Researcher: The target is the osmotically inducible protein OsmC from Flavobacteriales.
Target sequence: MNVKLTHQSGFYATIENNSGHQIAIDNKHVENPKGTSPMELLLMGVAGCSSIDIISILNKQKVVFESLEIDVDGDRVDKPAPSLFTKVHAIVSVSGDVKPEKIYRAAELSFTKYCSVSLTLAATAEISFSVIVNNTPFGPKKI
Starting nanobody sequence: EVQLVESGGGLVQAGGSLRLSCVASGIFSSIYYMAWYRQPPGNERDWVATITRRKISYADSVKGRFTVSRDNAKNTLYLQMNSLEPEDTATYYCWDIIDDIWGQGTLVTVSS

Predicted structure:
């Protein structure tokens, strides 16, 4: 696995994988940043990795959803550099004619077993998740 | 550690209004993913509203009458309840979705 950064201007840069897919990074504190911050890339990785797991699990179970959204929040408690994530929390929101238990189980399997990005971050941060199905929060003890 | 304290409950006549508050102590990110529930006397807790960073959703029974807002400076979530009906009588709870923490509840009684 390899990625290559190419500097463009100031703090703006592009990063490319071996297949030619690009993302942009910048310093979030400049006026009109042209890309994401590096710390945001870690949260994007959590969202992307977990979505692939959840979709794969739901497809195997023949569960069809109307929408899937994943909000990922990261807490950074220390202010002096370096400011590591201490907590990363993902909220998995699904709409559709679906059983909430299946959505919760798919998210649980992703965040505890299959999501390599989340498990990599778990070495230095607390990783947790919550599920919302059809606008209603769902958990194993609430039903 | 996050703690939630509801207030603003009381006795009100049907058609009246109340504003409930939920004050969160702790990390301010906790008020971005919240829910309001209510428990009528002798019944289970019913969902009222879900609050996320991107949208607020309401149960059909309260839509158009109840409004959620938040004051990030005070770490406070509000539930404005208008056109109250006797069926709205319940103990109202706020819930932190991320930390799985409930407040103690505040009682609302709507008399006919």
């Amino acid at each position: 696995m390899n990625v290559k950064l190419t500097h463009q201007s100031g703090f703006y840069a592009t990063i490319e994988n071996n297949s030619g897919h690009q993302i942009a990074i910048d310093n979030k504190h400049v006026e009109n940043p042209k890309g994401t911050s590096p710390m945001e890339l870690l949260l994007m990785g959590v969202a992307g990795c977990s979505s692939i797991d959840i979709i794969s699990i739901l497809n195997k179970q023949k569960v069809v959803f109307e929408s899937l959204e994943i909000d990922v929040d990261g807490d950074r408690v220390d202010k002096p550099a370096p400011s590591l994530f201490t907590k990363v929390h993902a909220i998995v929101s699904v709409s559709g004619d679906v059983k909430p238990e299946k959505i919760y189980r798919a998210a649980e399997l992703s965040f505890t077993k299959y999501c390599s990005v989340s498990l990599t971050l778990a070495a230095t941060a607390e990783i947790s998740f919550s599920v919302i199905v059809n606008n209603t929060p769902f958990g194993p003890k609430k039903i | 550690e996050v703690q939630l304290v509801e207030s603003g409950g009381g006795l009100v006549q049907a058609g009246g209004s109340l504003r409930l508050s939920c004050v969160a102590s702790g990390i301010f990110s906790s008020i971005y993913y919240m829910a309001w529930y209510r428990q009528p006397p002798g019944n289970e807790r019913d969902w009222v509203a879900t609050i996320t960073r991107r949208k607020i959703s309401y149960a059909d029974s309260v839509k158009g009458r109840f409004t959620v807002s938040r004051d990030n400076a005070k770490n406070t979530l509000y539930l404005q309840m208008n056109s109250l009906e006797p069926e709205d009588t319940a103990t109202y709870y706020c819930w932190d979705i991320i930390d799985d923490i409930w407040g103690q509840g505040t009682l609302v009684t709507v008399s006919s």
Every structure, contact and change in binding discussed here is a computational model's prediction, not something observed.

Researcher: Take I97N first. I97 sits in the binder's CDR3, where its backbone H-bonds to the target's S130 and its side chain packs against P137, both on strands. How would you rate the swap as a modification to binding?

Modeller: Harmful, most likely, and by a large predicted margin, so the starting design remains the best design so far. The model can't place N97 with confidence. Asparagine is polar, which probably suits the surface of P137 less well than isoleucine does.

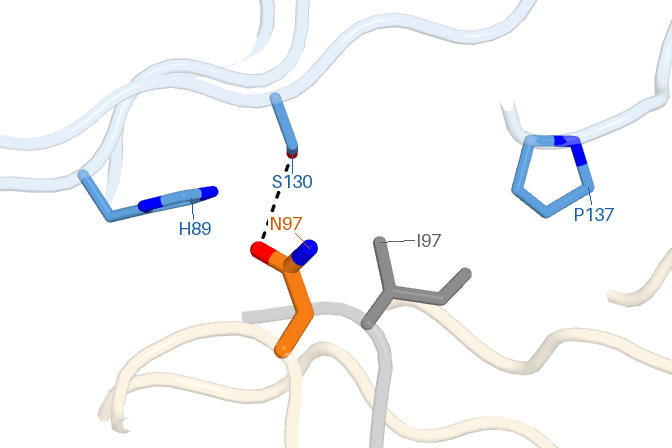
I97N in close-up, with the old side chain gray, the new one orange and the target's H89, S130 and P137 blue. In every panel, a dashed line is a polar contact in that particular model; a bond that most other predictions lack is treated as absent in the text.

Researcher: Now T50V, in CDR2. T50's side chain H-bonds to the backbone of the target's loop residue N135, and it also packs on P137. Is the variant a stronger or weaker binder than the best design so far?

Modeller: Weaker, by prediction, so T50 stays. No reliable position emerges for V50. Valine is close to threonine in size but has no hydroxyl, so it can't make that side-chain H-bond, which is the likely cost.

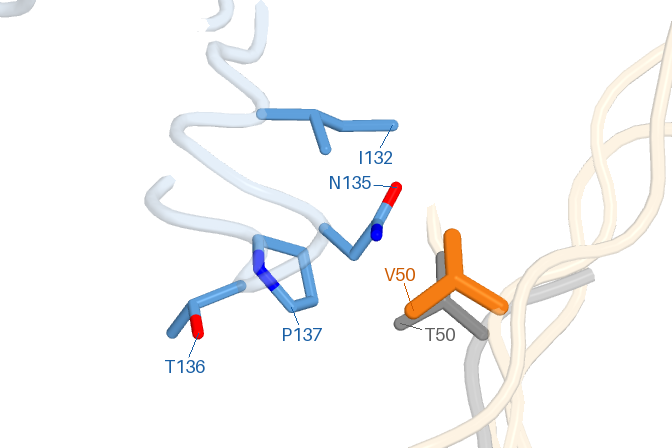
T50V in close-up, with the target's I132, N135, T136 and P137.

Researcher: The next trial joins two swaps, Y33D/K55E. Y33, in CDR1, H-bonds to the target's D73 and packs on D73 and I91, while K55, in CDR2, H-bonds to N135. Real talk, is the pair bad news for binding?

Modeller: Yes, predicted binding suffers badly, and neither swap is kept. Neither new residue gets a trustworthy placement. Both bring negative charge to a binder surface facing the target's D71, D73 and E69, so repulsion is a fair inference. The trial can't say which swap does more harm.

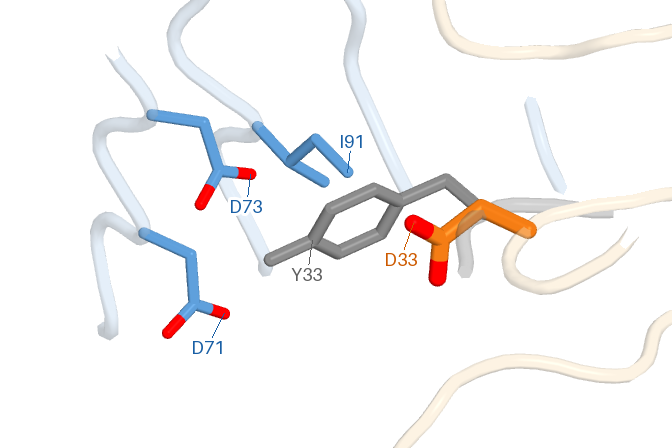
Y33D in close-up, with the target's D71, D73 and I91.

Researcher: What about S57G, also in CDR2? S57 H-bonds to N135 and packs against it. Does losing that side chain impair binding to the target?

Modeller: No, it improves binding in the model's estimate, and G57 carries forward into the best design so far. Yet G57 only grazes N135, and two neighbours lose contacts as well: T50 its packing on P137, K55 its H-bond to N135. The contacts don't explain the gain.

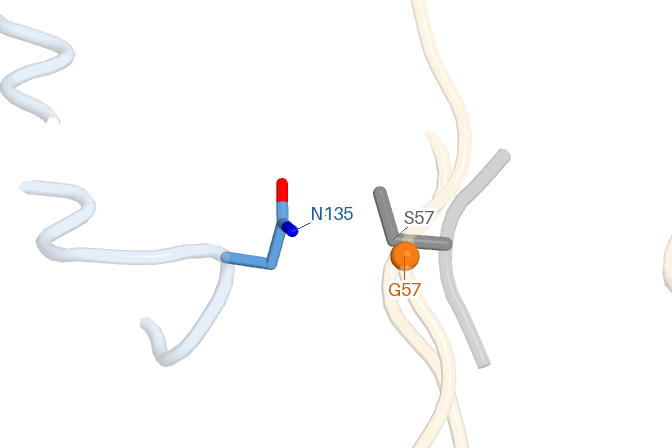
S57G in close-up, with the target's N135.

Researcher: Then I98V, in CDR3. I98 packs on the target's H89, a strand residue. Rate it as a modification to binding.

Modeller: Beneficial, most likely, so V98 joins G57 in the best design so far. V98 still packs on H89. Valine is slightly smaller and just as greasy, so it may simply fit better, though the listed contacts are unchanged and don't show why.

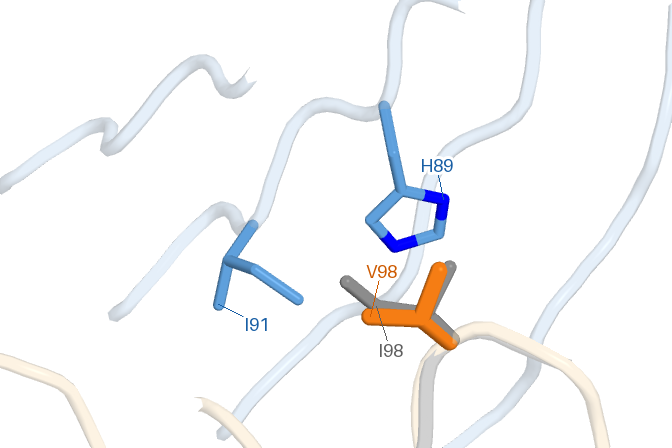
I98V in close-up, with the target's H89 and I91.

Researcher: Back to position 97 with I97R. The isoleucine still has its backbone H-bond to S130 and its packing on P137. Is the arginine variant stronger or weaker than the best design so far?

Modeller: Weaker, and the predicted drop is large, so I97 stays. R97 has no dependable pose. Like asparagine, arginine is strongly polar, and it is charged too, which probably makes it a poor partner for P137.

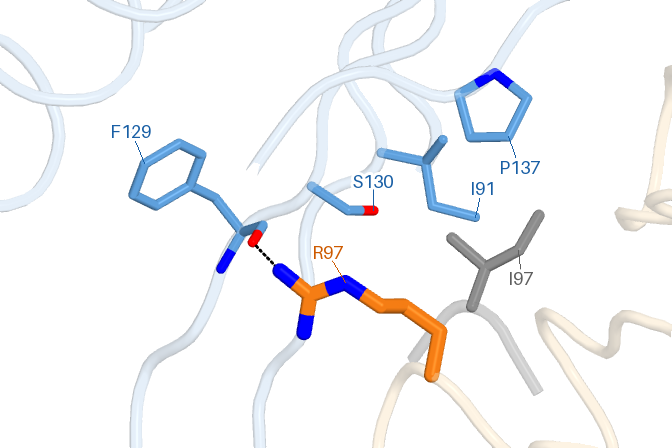
I97R in close-up, with the target's I91, F129, S130 and P137.

Researcher: Now a pair, G57Q/V98S. G57 has only slight contact with N135, and V98 packs on H89. Real talk, is this bad news for binding?

Modeller: Yes, predicted binding suffers heavily, and the best design so far keeps G57 and V98. Neither Q57 nor S98 is placed with confidence. Serine is smaller and more polar than valine, so it probably gives H89 less to pack against, but the blame can't be divided between the two swaps.

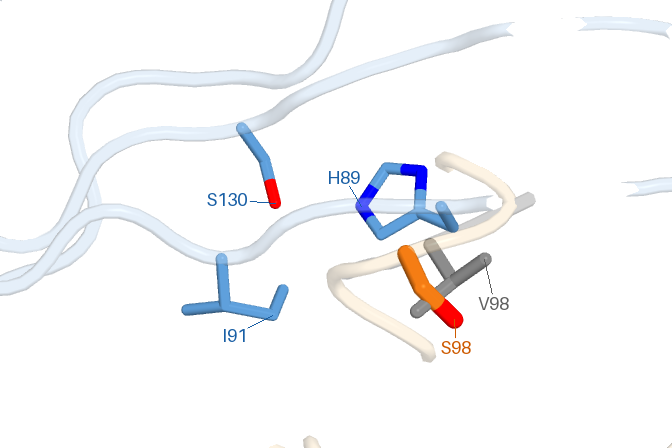
V98S, one of the paired swaps, in close-up with the target's H89, I91 and S130.

Researcher: And G57L alone? The glycine hardly meets N135. Does leucine there impair binding to the target?

Modeller: Yes, binding is impaired, with a large predicted loss, so G57 remains. L57 does pack on N135, and S29 of the binder gains an H-bond to the target's D75. More contact doesn't bring better predicted binding here; the likeliest reading is that this spot has little room for a bulky side chain.

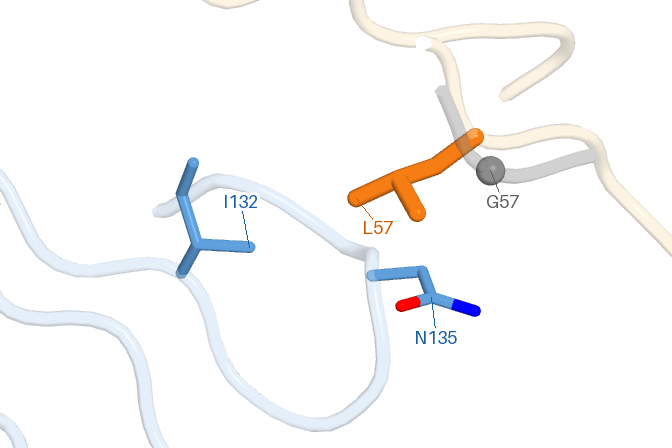
G57L in close-up, with the target's I132 and N135.

Researcher: Next, R53L/G57P. R53, in CDR2, forms a salt bridge with the target's D73, and G57 again makes only marginal contact with N135. How does the pair rate as a modification to binding?

Modeller: Harmful, most likely, by a wide margin, and both original residues are retained. The model is unsure where L53 and P57 go. Leucine has no charge, so it can't replace the salt bridge to D73. That probably costs something, though proline's share is unknown.

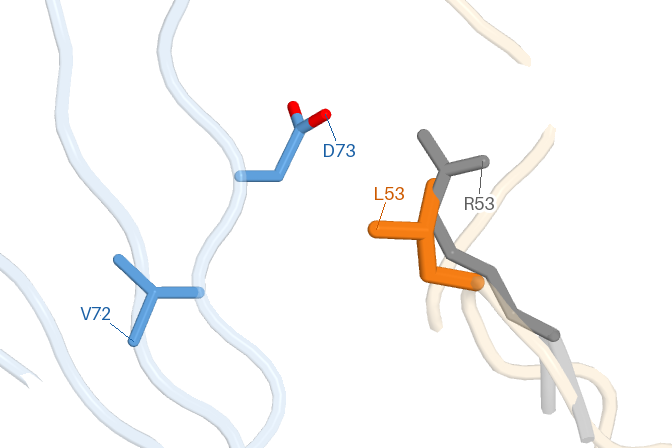
R53L, one of the paired swaps, in close-up with the target's V72 and D73.

Researcher: Consider Y33S. In the best design so far, Y33 packs on D71, D73 and I91 and H-bonds to D73. Is the serine variant stronger or weaker?

Modeller: Weaker, by prediction, so Y33 stays. S33 makes only glancing contact with I91, although the binder's R53 now packs on D73. Serine keeps a hydroxyl but loses the aromatic ring, and that lost surface is the probable cause.

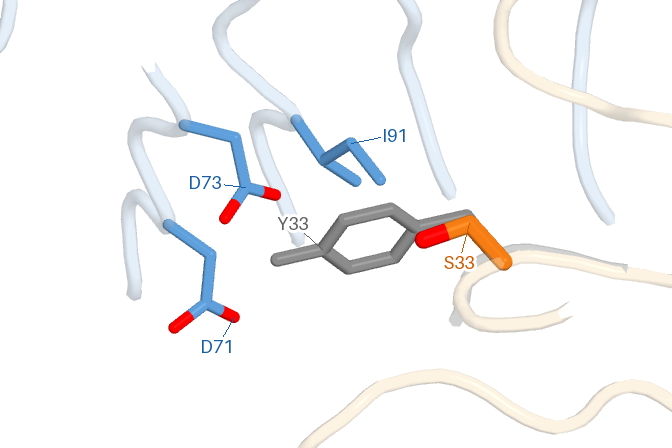
Y33S in close-up, with the target's D71, D73 and I91.

Researcher: Then Y33K puts a positive charge at the same place, near the acidic D71 and D73 that tyrosine packs on, along with I91. Tyrosine's H-bond to D73 is also at stake. Real talk, is it bad news for binding?

Modeller: Yes, predicted binding suffers severely, and tyrosine holds its place. K33 can't be positioned reliably. Charge that looks favourable on paper doesn't rescue the swap, which suggests that the aromatic ring matters here.

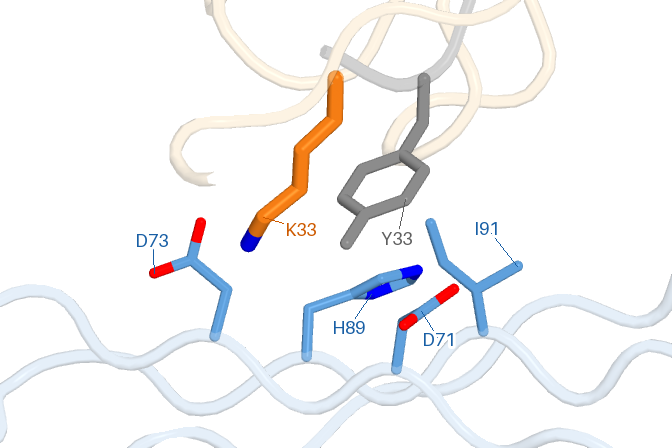
Y33K in close-up, with the target's D71, D73, H89 and I91.

Researcher: What of K55R? K55 now has only a light touch on E69, a strand residue of the target. Does arginine impair binding?

Modeller: No; predicted binding is left intact, about level with the best design so far, which keeps K55. R55 forms a salt bridge with E69. Both residues are positively charged, which may be why they come out even, and the added salt bridge brings no clear gain.

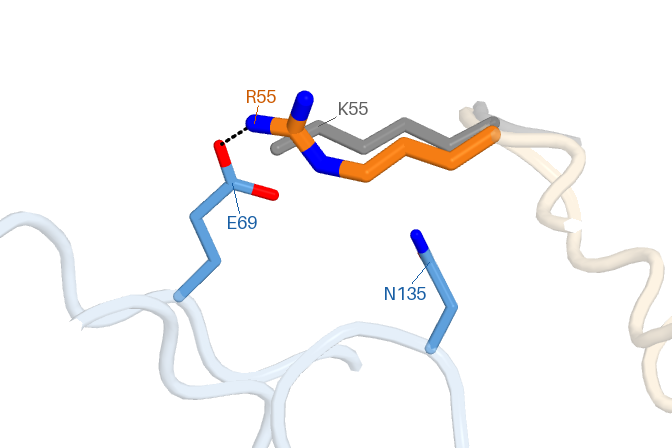
K55R in close-up, with the target's E69 and N135.

Researcher: Now F28G/I97F. F28, in CDR1, has no steady contact with the target; I97 has its backbone H-bond to S130 and packs on P137. Rate the pair as a modification to binding.

Modeller: Beneficial, most likely, so G28 and F97 both enter the best design so far. F97 keeps the backbone H-bond and packs on I132 as well as P137. G28 still has no steady contact. Y33's packing on D71 and a salt bridge from the binder's D99 to the target's K87 are lost. Phenylalanine's larger greasy surface may drive the gain, but F28G isn't ruled out as a contributor.

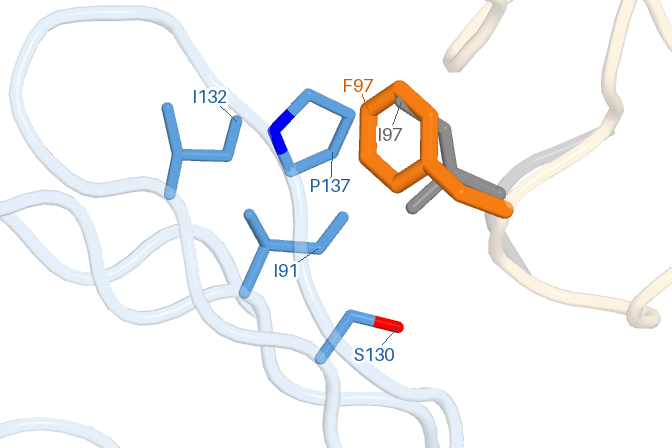
I97F, one of the paired swaps, in close-up with the target's I91, S130, I132 and P137.

Researcher: Try G57S/F97L on that. G57 barely reaches N135, while F97 has the S130 backbone H-bond and packs on I132 and P137. Stronger or weaker than the best design so far?

Modeller: Weaker, with a large predicted loss, so G57 and F97 stay. S57 H-bonds to N135 and packs on it, K55 trades its E69 salt bridge for an H-bond to N135, Y33 regains D71 and D99 regains K87. L97 keeps the backbone H-bond and P137 but loses I132, perhaps because leucine is smaller than phenylalanine. The two effects can't be separated.

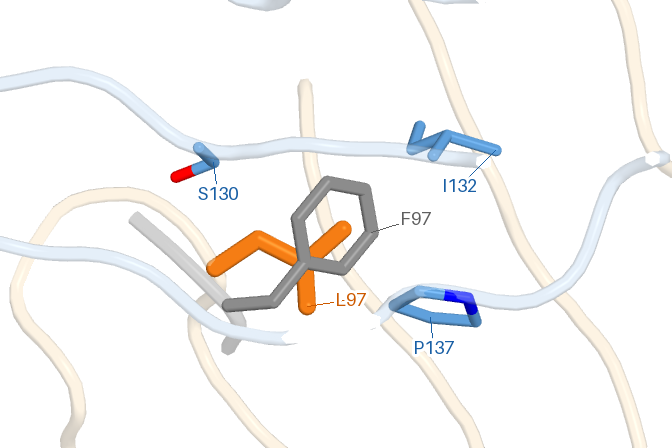
F97L, one of the paired swaps, in close-up with the target's S130, I132 and P137.

Researcher: And A35L? A35, in CDR1, only brushes P137. Real talk, is the bigger side chain bad news for binding?

Modeller: Yes, predicted binding suffers greatly, and A35 stays. L35 packs on P137, F97 adds packing on I91 and S130, and D99 regains K87. But F97 loses its backbone H-bond to S130, W47 loses T136 and W95 loses G139. The larger leucine probably disturbs its neighbours.

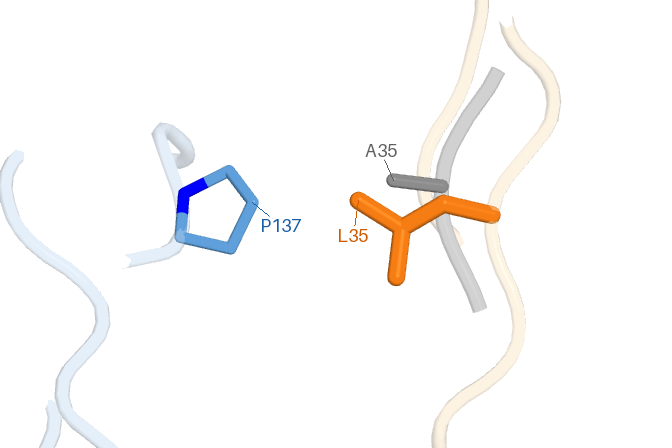
A35L in close-up, with the target's P137.

Researcher: So which design ends up on top?

Modeller: The one carrying S57G, I98V, F28G and I97F, predicted to bind far better than the start.
Final nanobody sequence: EVQLVESGGGLVQAGGSLRLSCVASGIGSSIYYMAWYRQPPGNERDWVATITRRKIGYADSVKGRFTVSRDNAKNTLYLQMNSLEPEDTATYYCWDFVDDIWGQGTLVTVSS

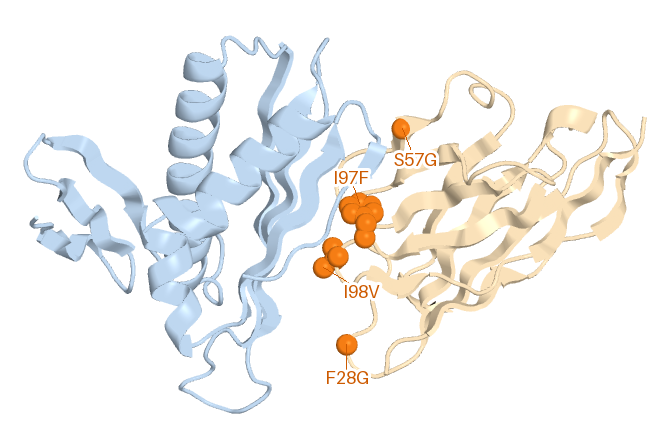
The whole final complex, with the target pale blue, the binder pale orange and the side chains that differ from the start shown as orange spheres.

Researcher: What does this target want from a binder?

Modeller: The predictions favor an aromatic residue at 33, where tyrosine meets D73 and I91 and where serine and lysine each do worse alone. They favor positive charge facing the acidic strand: R53 to D73, R54 to D71, and lysine or arginine at 55 near E69. R54 is never tested, and R53 only in a pair. T50 should keep its side-chain H-bond to N135's backbone.

In CDR3, position 97 wants a greasy side chain against P137 and I132. Phenylalanine looks best, though it arrives with F28G; asparagine and arginine are each poor alone. Position 98 favors valine against H89. W47 and W95 add packing around N135, T136, P137 and G139, but are untested.

Avoid bulk at 57, where glycine is favored even over side chains that touch N135 more, and at 35, where alanine is favored over leucine. Avoid negative charge at 33 and 55, with the caution that those two swaps are only tried together.